# Designing a minibinder against a DHHA1 domain-containing protein

The target is a DHHA1 domain-containing protein from a Synergistaceae bacterium.

Target sequence: MEKQEKRFALAVEKMGKGSGDLAFVEPGVLEFGDVSDFGGLVLDRMAEPPLLVAVAAKRFSGEWAVSLRSRSEMAGKVVGMLRDGKKVRGGGHDDSAALYFPPSYSPDQIRTTLQAAMRTIRDQERPTGVTLGDLFKTGG

Starting binder: MKLSLEEIDKAIEEIVDSGDPPSDLLFDQMVAHDYFLAAKAKGDEEGVREVEKARKELAEKINEKASS

Structure prediction before any mutation:
Amino acid sequence: MEKQEKRFALAVEKMGKGSGDLAFVEPGVLEFGDVSDFGGLVLDRMAEPPLLVAVAAKRFSGEWAVSLRSRSEMAGKVVGMLRDGKKVRGGGHDDSAALYFPPSYSPDQIRTTLQAAMRTIRDQERPTGVTLGDLFKTGG
Amino acid sequence: MKLSLEEIDKAIEEIVDSGDPPSDLLFDQMVAHDYFLAAKAKGDEEGVREVEKARKELAEKINEKASS
Repeated sequence: MEKQEKRFALAVEKMGKGSGDLAFVEPGVLEFGDVSDFGGLVLDRMAEPPLLVAVAAKRFSGEWAVSLRSRSEMAGKVVGMLRDGKKVRGGGHDDSAALYFPPSYSPDQIRTTLQAAMRTIRDQERPTGVTLGDLFKTGG
Repeated sequence: MKLSLEEIDKAIEEIVDSGDPPSDLLFDQMVAHDYFLAAKAKGDEEGVREVEKARKELAEKINEKASS
């Protein structure tokens, strides 16, 4: 009980200082039995929740299991994009998804992969006044 | 209806094998099962006993949530 509270405080502190739209919980920060309690804290109780919460765990097999949760459809969109790339396994839709990364990935590579996917999704959904065609029109 | 530890572990591996997302409680149980396997492989009898207690507590929560 007291040790769980300390682990949650540390996890919240780390997320509040650096994640931006992605809250990535590194392996070893949470223990078994923590994910269900922590998920409710982050998405339902924080004043400014992240767009996506990712909790990474190293499986006994060496594969990475990454839980994805969001209040929006971000979790489903991320898993869909990364599965189409054929480098990772995964499933889910809408606000609840999972990805399974090969043992060759590091936690930093997992984080970077998720951040890049989120950025691409947000860019595709945001209207813009400048297209690639516009950028290549030099004479006209 | 209540699932045994073995039934829960099997259900989790089927979910993982299919690529589907486990619920948060099932994710917790998955992590505990992996710890159990690691402790057994090292011959850490104290670690095995500790995590088996936690696995039973998680199974109770999983079964309670399925009932409500």

All structures here are computed, and the effect of each swap is inferred from a predicted interface rather than measured.

## 1. D34E

With D34E, predicted binding goes down relative to the parent, meaning the best design so far. The binder's Asp34, in helix 2, packs against the target's Arg59 and Phe60 and forms a salt bridge with Arg59. Glutamate reaches target Lys58 and hydrogen-bonds to the Phe60 backbone, but the bridge disappears, as does the contact of binder Ala38 with Phe60. The extra methylene probably misplaces the charge, and the starting design remains the parent.

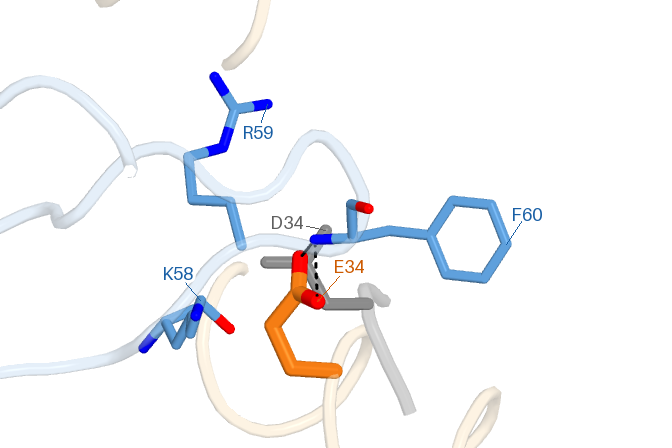
D34E beside target Lys58, Arg59 and Phe60, with the old side chain in gray, the new one in orange and target residues in blue. These views use one predicted model apiece and draw its polar contacts as dashes; the text goes by what most predictions agree on, which may be fewer bonds.

## 2. L37M

Should L37M be made, recognition of the target is expected to deteriorate. Leucine and methionine at this helix 2 position both rest on Phe60, in a target loop, so the contacts do not explain the drop. Branched leucine may fit the ring better than flexible methionine, and it stays.

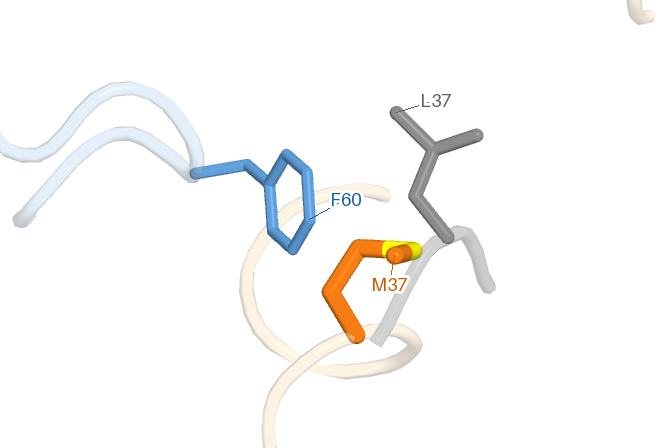
L37M next to target Phe60.

## 3. Y35R

The Y35R form of the binder is predicted to grip the target more tightly. Tyr35 of helix 2 lies against Phe32 on a target helix, and arginine keeps that contact, while binder Ala41 now reaches target Phe60. Arginine can lay its long chain and flat, charged tip against an aromatic ring, and may let helix 2 settle more favorably. This variant becomes the parent.

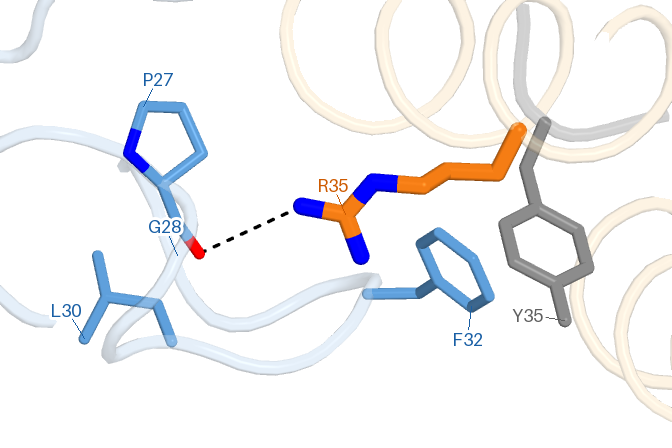
Y35R with target Pro27, Gly28, Leu30 and Phe32.

## 4. F27I

F27I, compared with the parent, is predicted to reduce affinity sharply. The binder's Phe27, in helix 2, sits among the target's helical Val35 and strand residues Ala57, Ala65 and Ser67. With isoleucine, no reliable bound arrangement emerges. These small side chains seem to leave room for a broad ring, which a shorter, branched residue cannot replace.

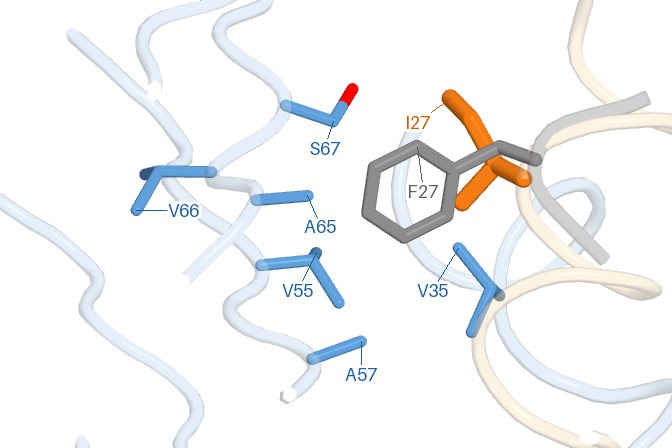
F27I amid target Val35, Val55, Ala57, Ala65, Val66 and Ser67.

## 5. E13K

Variant E13K gives a predicted affinity loss. Glu13, in the binder's helix 1, forms a salt bridge with target Arg59. Lysine makes no lasting contact with the target, and binder Ala41 slips off Phe60. The likely cause is that an attractive charge pair has been traded for like charges.

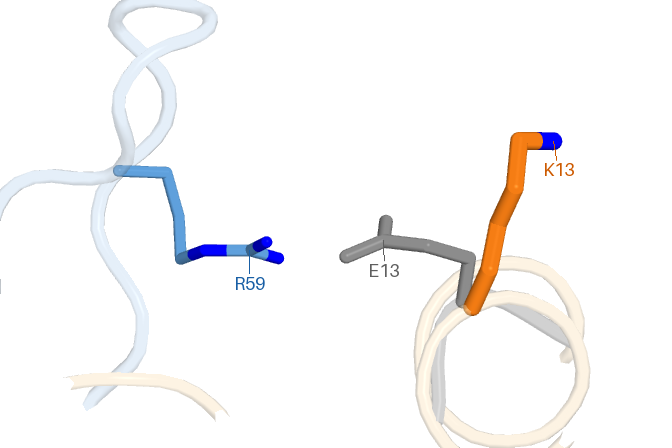
E13K near target Arg59.

## 6. E52N

For E52N, predicted binding stays put. Neither glutamate nor asparagine at this helix 3 position holds a contact with the target, which probably explains the tolerance. Elsewhere, binder Arg35 gains a salt bridge with target Glu31 and binder Ala41 leaves Phe60, with little net effect. The swap is not carried forward.

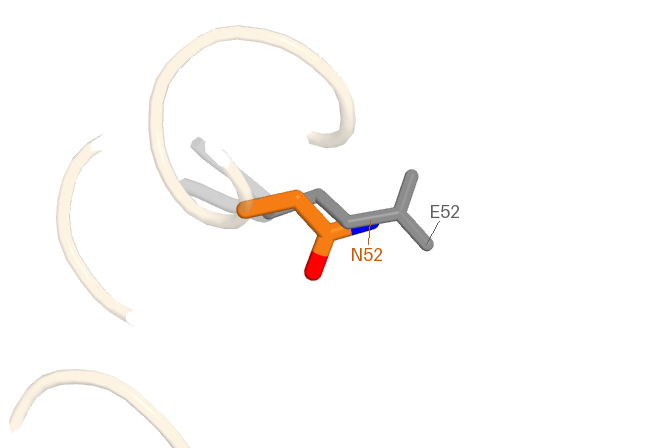
E52N, with no target residue close enough to be drawn.

## 7. E13Q

If E13Q is made, modelled recognition of the target deteriorates. Glutamine has nearly the shape of glutamate and still hydrogen-bonds to target Arg59, but being neutral it cannot form the salt bridge. New polar contacts from binder Pro22, Asp28 and Arg35 do not compensate. The charge itself appears to matter at position 13.

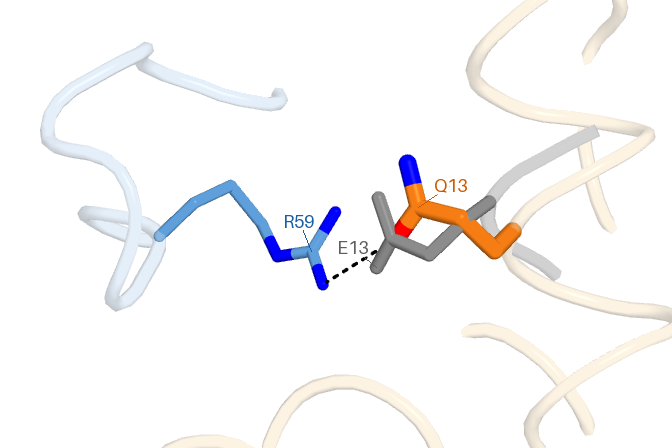
E13Q beside target Arg59.

## 8. E13H

The E13H binder is expected to hold the target less tightly. Histidine, shorter than glutamate and mostly neutral, has no steady partner on the target. Binder Asp28 gains a hydrogen bond to the backbone of target Asp34, while binder Ala41 loses Phe60. As with lysine and glutamine, the missing bridge to Arg59 is the simplest explanation, so Glu13 stays.

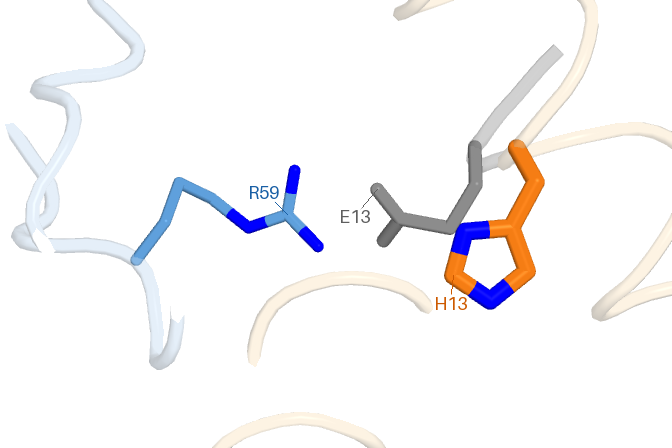
E13H near target Arg59.

## 9. D24H

Relative to the parent, D24H is predicted to reduce affinity. Asp24, early in the binder's helix 2, packs against target Ser36 and pairs its charge with Arg69 on a target strand. Histidine keeps the Ser36 contact, packs against Arg69, and hydrogen-bonds to Arg69 and Ser96. The variant is dropped despite these additions, which suggests that they are worth less than the salt bridge.

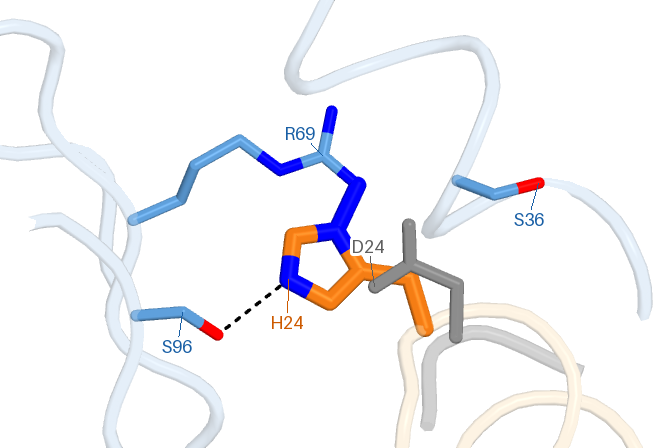
D24H with target Ser36, Arg69 and Ser96.

## 10. F27V

Variant F27V brings a large predicted loss of affinity, and its placement on the target becomes uncertain. Valine is smaller even than isoleucine and presumably cannot span the space between target Val35, Ala57, Ala65 and Ser67. Both swaps suggest that being hydrophobic is not enough here: size and shape count too.

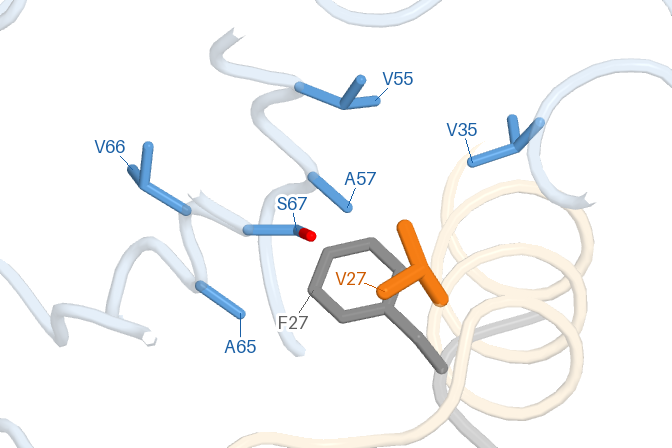
F27V amid target Val35, Val55, Ala57, Ala65, Val66 and Ser67.

## 11. M30A

With M30A, predicted binding falls steeply. The binder's Met30, a helical turn beyond Phe27, packs against target Arg59 and Ala65, and the alanine variant yields no trustworthy complex. A methyl group probably cannot cover both Ala65 and the nonpolar stem of Arg59, leaving a gap beside the Phe27 ring.

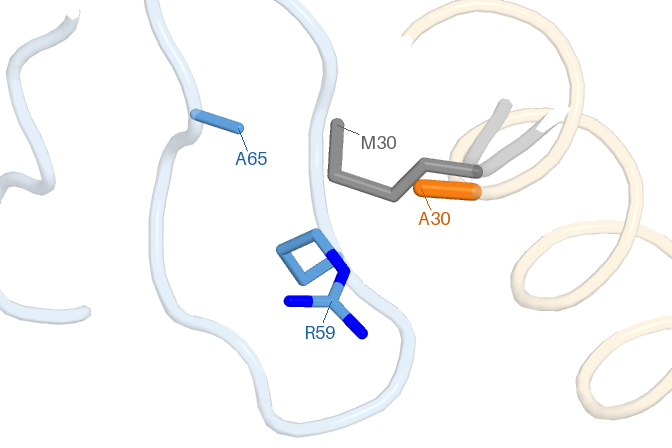
M30A with target Arg59 and Ala65.

## 12. D34L

Should D34L be made, recognition is expected to deteriorate severely. In this parent, the binder's Asp34 packs against target Arg59 and Phe60, bridges to Arg59 and hydrogen-bonds to the Phe60 backbone. Leucine is of similar length but can make neither polar interaction, and the variant finds no dependable binding position. It may be covering polar target groups without offering them a partner.

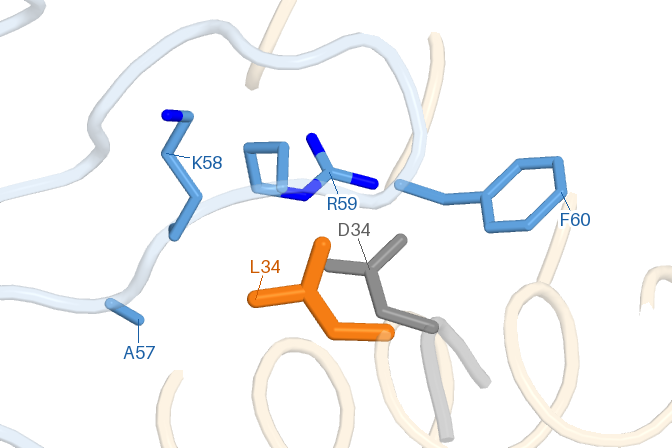
D34L laid onto the parent's pose, with target Ala57, Lys58, Arg59 and Phe60.

## 13. L37F

The L37F form has a weaker predicted grip on the target. Binder Leu37 packs against target Phe60, whereas phenylalanine only grazes it, and binder Ala41 loses its hold there too. Pairing aromatic rings does not guarantee good packing. Together with the methionine result, this suggests that leucine's compact shape suits the spot.

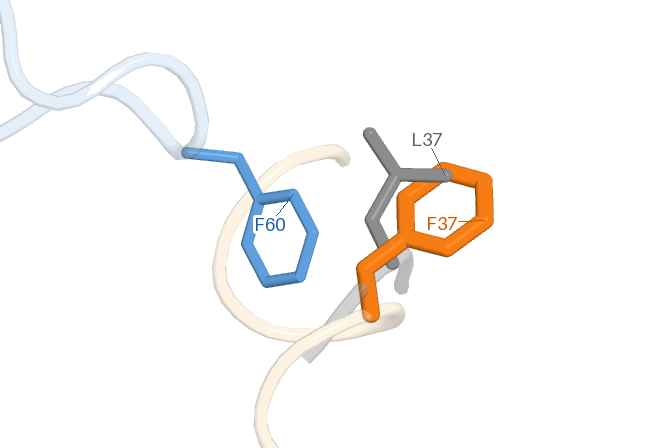
L37F next to target Phe60.

## 14. D34N

D34N, set against the parent, is predicted to lower affinity. Asparagine hydrogen-bonds to the backbone of target Lys58 and Phe60 and still touches Arg59, but gives up the salt bridge. Binder Asp17 pairs with Arg59 instead, while Met30 loses that arginine and Ala38 and Ala41 lose Phe60. Every replacement tried at position 34 fares worse, so aspartate's combination of short reach and negative charge seems to be what fits.

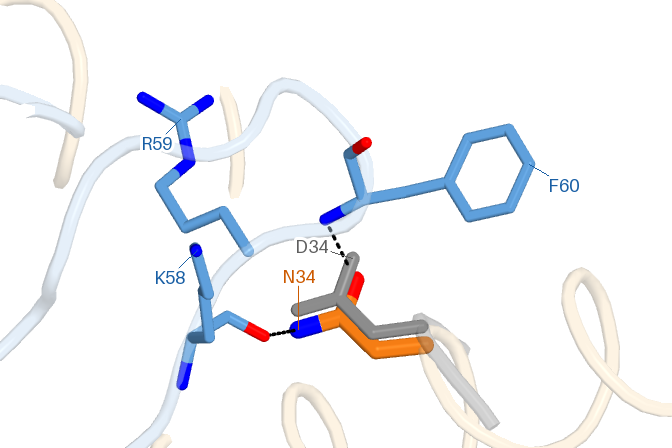
D34N with target Lys58, Arg59 and Phe60.

## 15. D28A

Variant D28A gives a predicted affinity gain. The binder's Asp28, in helix 2, packs against target Gly33 and Val35 and hydrogen-bonds to Ser36 and the Val35 backbone. Alanine gives up those bonds and simply rests on Val35 and Ser36. Meanwhile binder Phe27 reaches target Val55, and binder Val31 reaches target Pro27.

The smaller residue may let the helix sit closer, and it avoids the cost of stripping water from a carboxylate. Alanine also favors helix formation. Y35R + D28A becomes the parent.

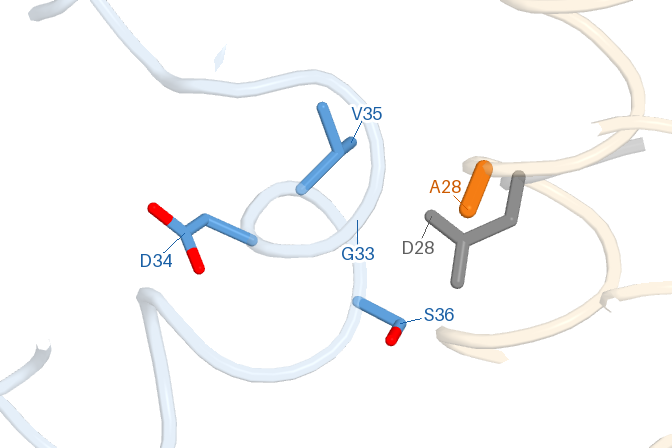
D28A against target Gly33, Asp34, Val35 and Ser36.

## 16. A28K

With A28K, predicted binding drops a long way. Lysine touches target Ser36 and forms a salt bridge with target Asp37, but loses alanine's contact with Val35. Binder Phe27 and Val31 also lose their newly gained contacts with target Val55 and Pro27. The long side chain probably props the helix away from the surface, at a cost the salt bridge cannot repay, and alanine stays.

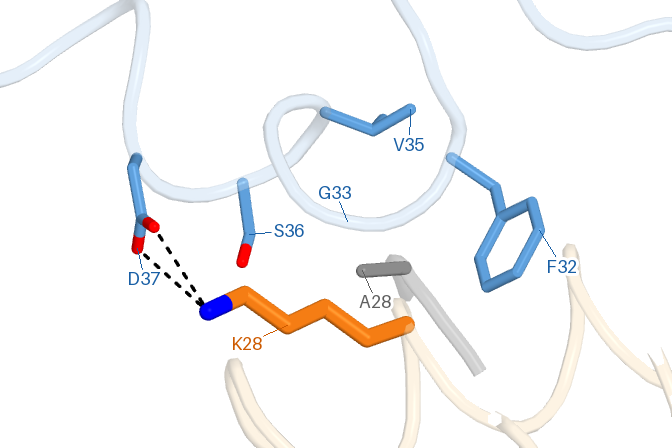
A28K with target Phe32, Gly33, Val35, Ser36 and Asp37.

## What the target wants from a binder

The best design is Y35R + D28A, predicted with a confident interface to bind far better than the starting design.

Final binder: MKLSLEEIDKAIEEIVDSGDPPSDLLFAQMVAHDRFLAAKAKGDEEGVREVEKARKELAEKINEKASS

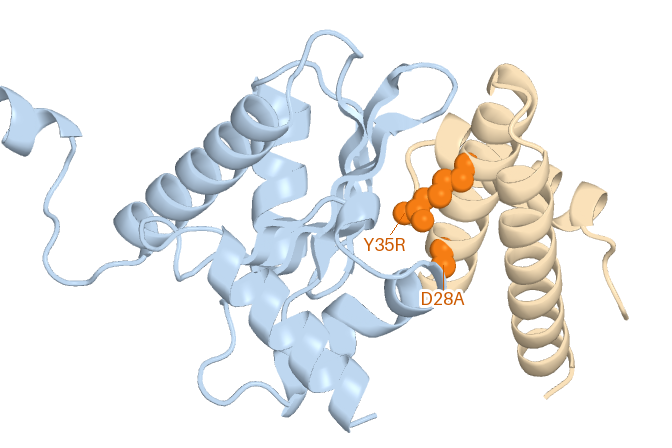
The whole final complex, with the target in pale blue, the binder in pale orange and the side chains that differ from the start as orange spheres.

The predictions favor an interface carried mainly by the binder's helix 2. Position 27 calls for a large ring to fill the space around target Val35, Val55, Ala57, Ala65 and Ser67, and position 30 for a long nonpolar chain over Arg59 and Ala65. Position 28 does best with small alanine against target Val35 and Ser36. Leu37 suits target Phe60, while Arg35 lies against target Phe32 and, in the final model, hydrogen-bonds to the Pro27 backbone.

Around this core, the predictions favor acidic binder residues facing the target's arginines: Glu13 and Asp34 for Arg59, and Asp24 for Arg69. Binder residues 16 to 21 also meet target Arg89, Gly91, Tyr100 and their neighbors, largely through backbone hydrogen bonds and Pro21 packing, though no swap tests them.

The changes to avoid, according to the predictions, are shrinking Phe27 or Met30, removing those negative charges, lengthening Asp34, enlarging Leu37 and crowding position 28. A new hydrogen bond or salt bridge is no assurance of a gain when it costs close packing or an existing charge pair.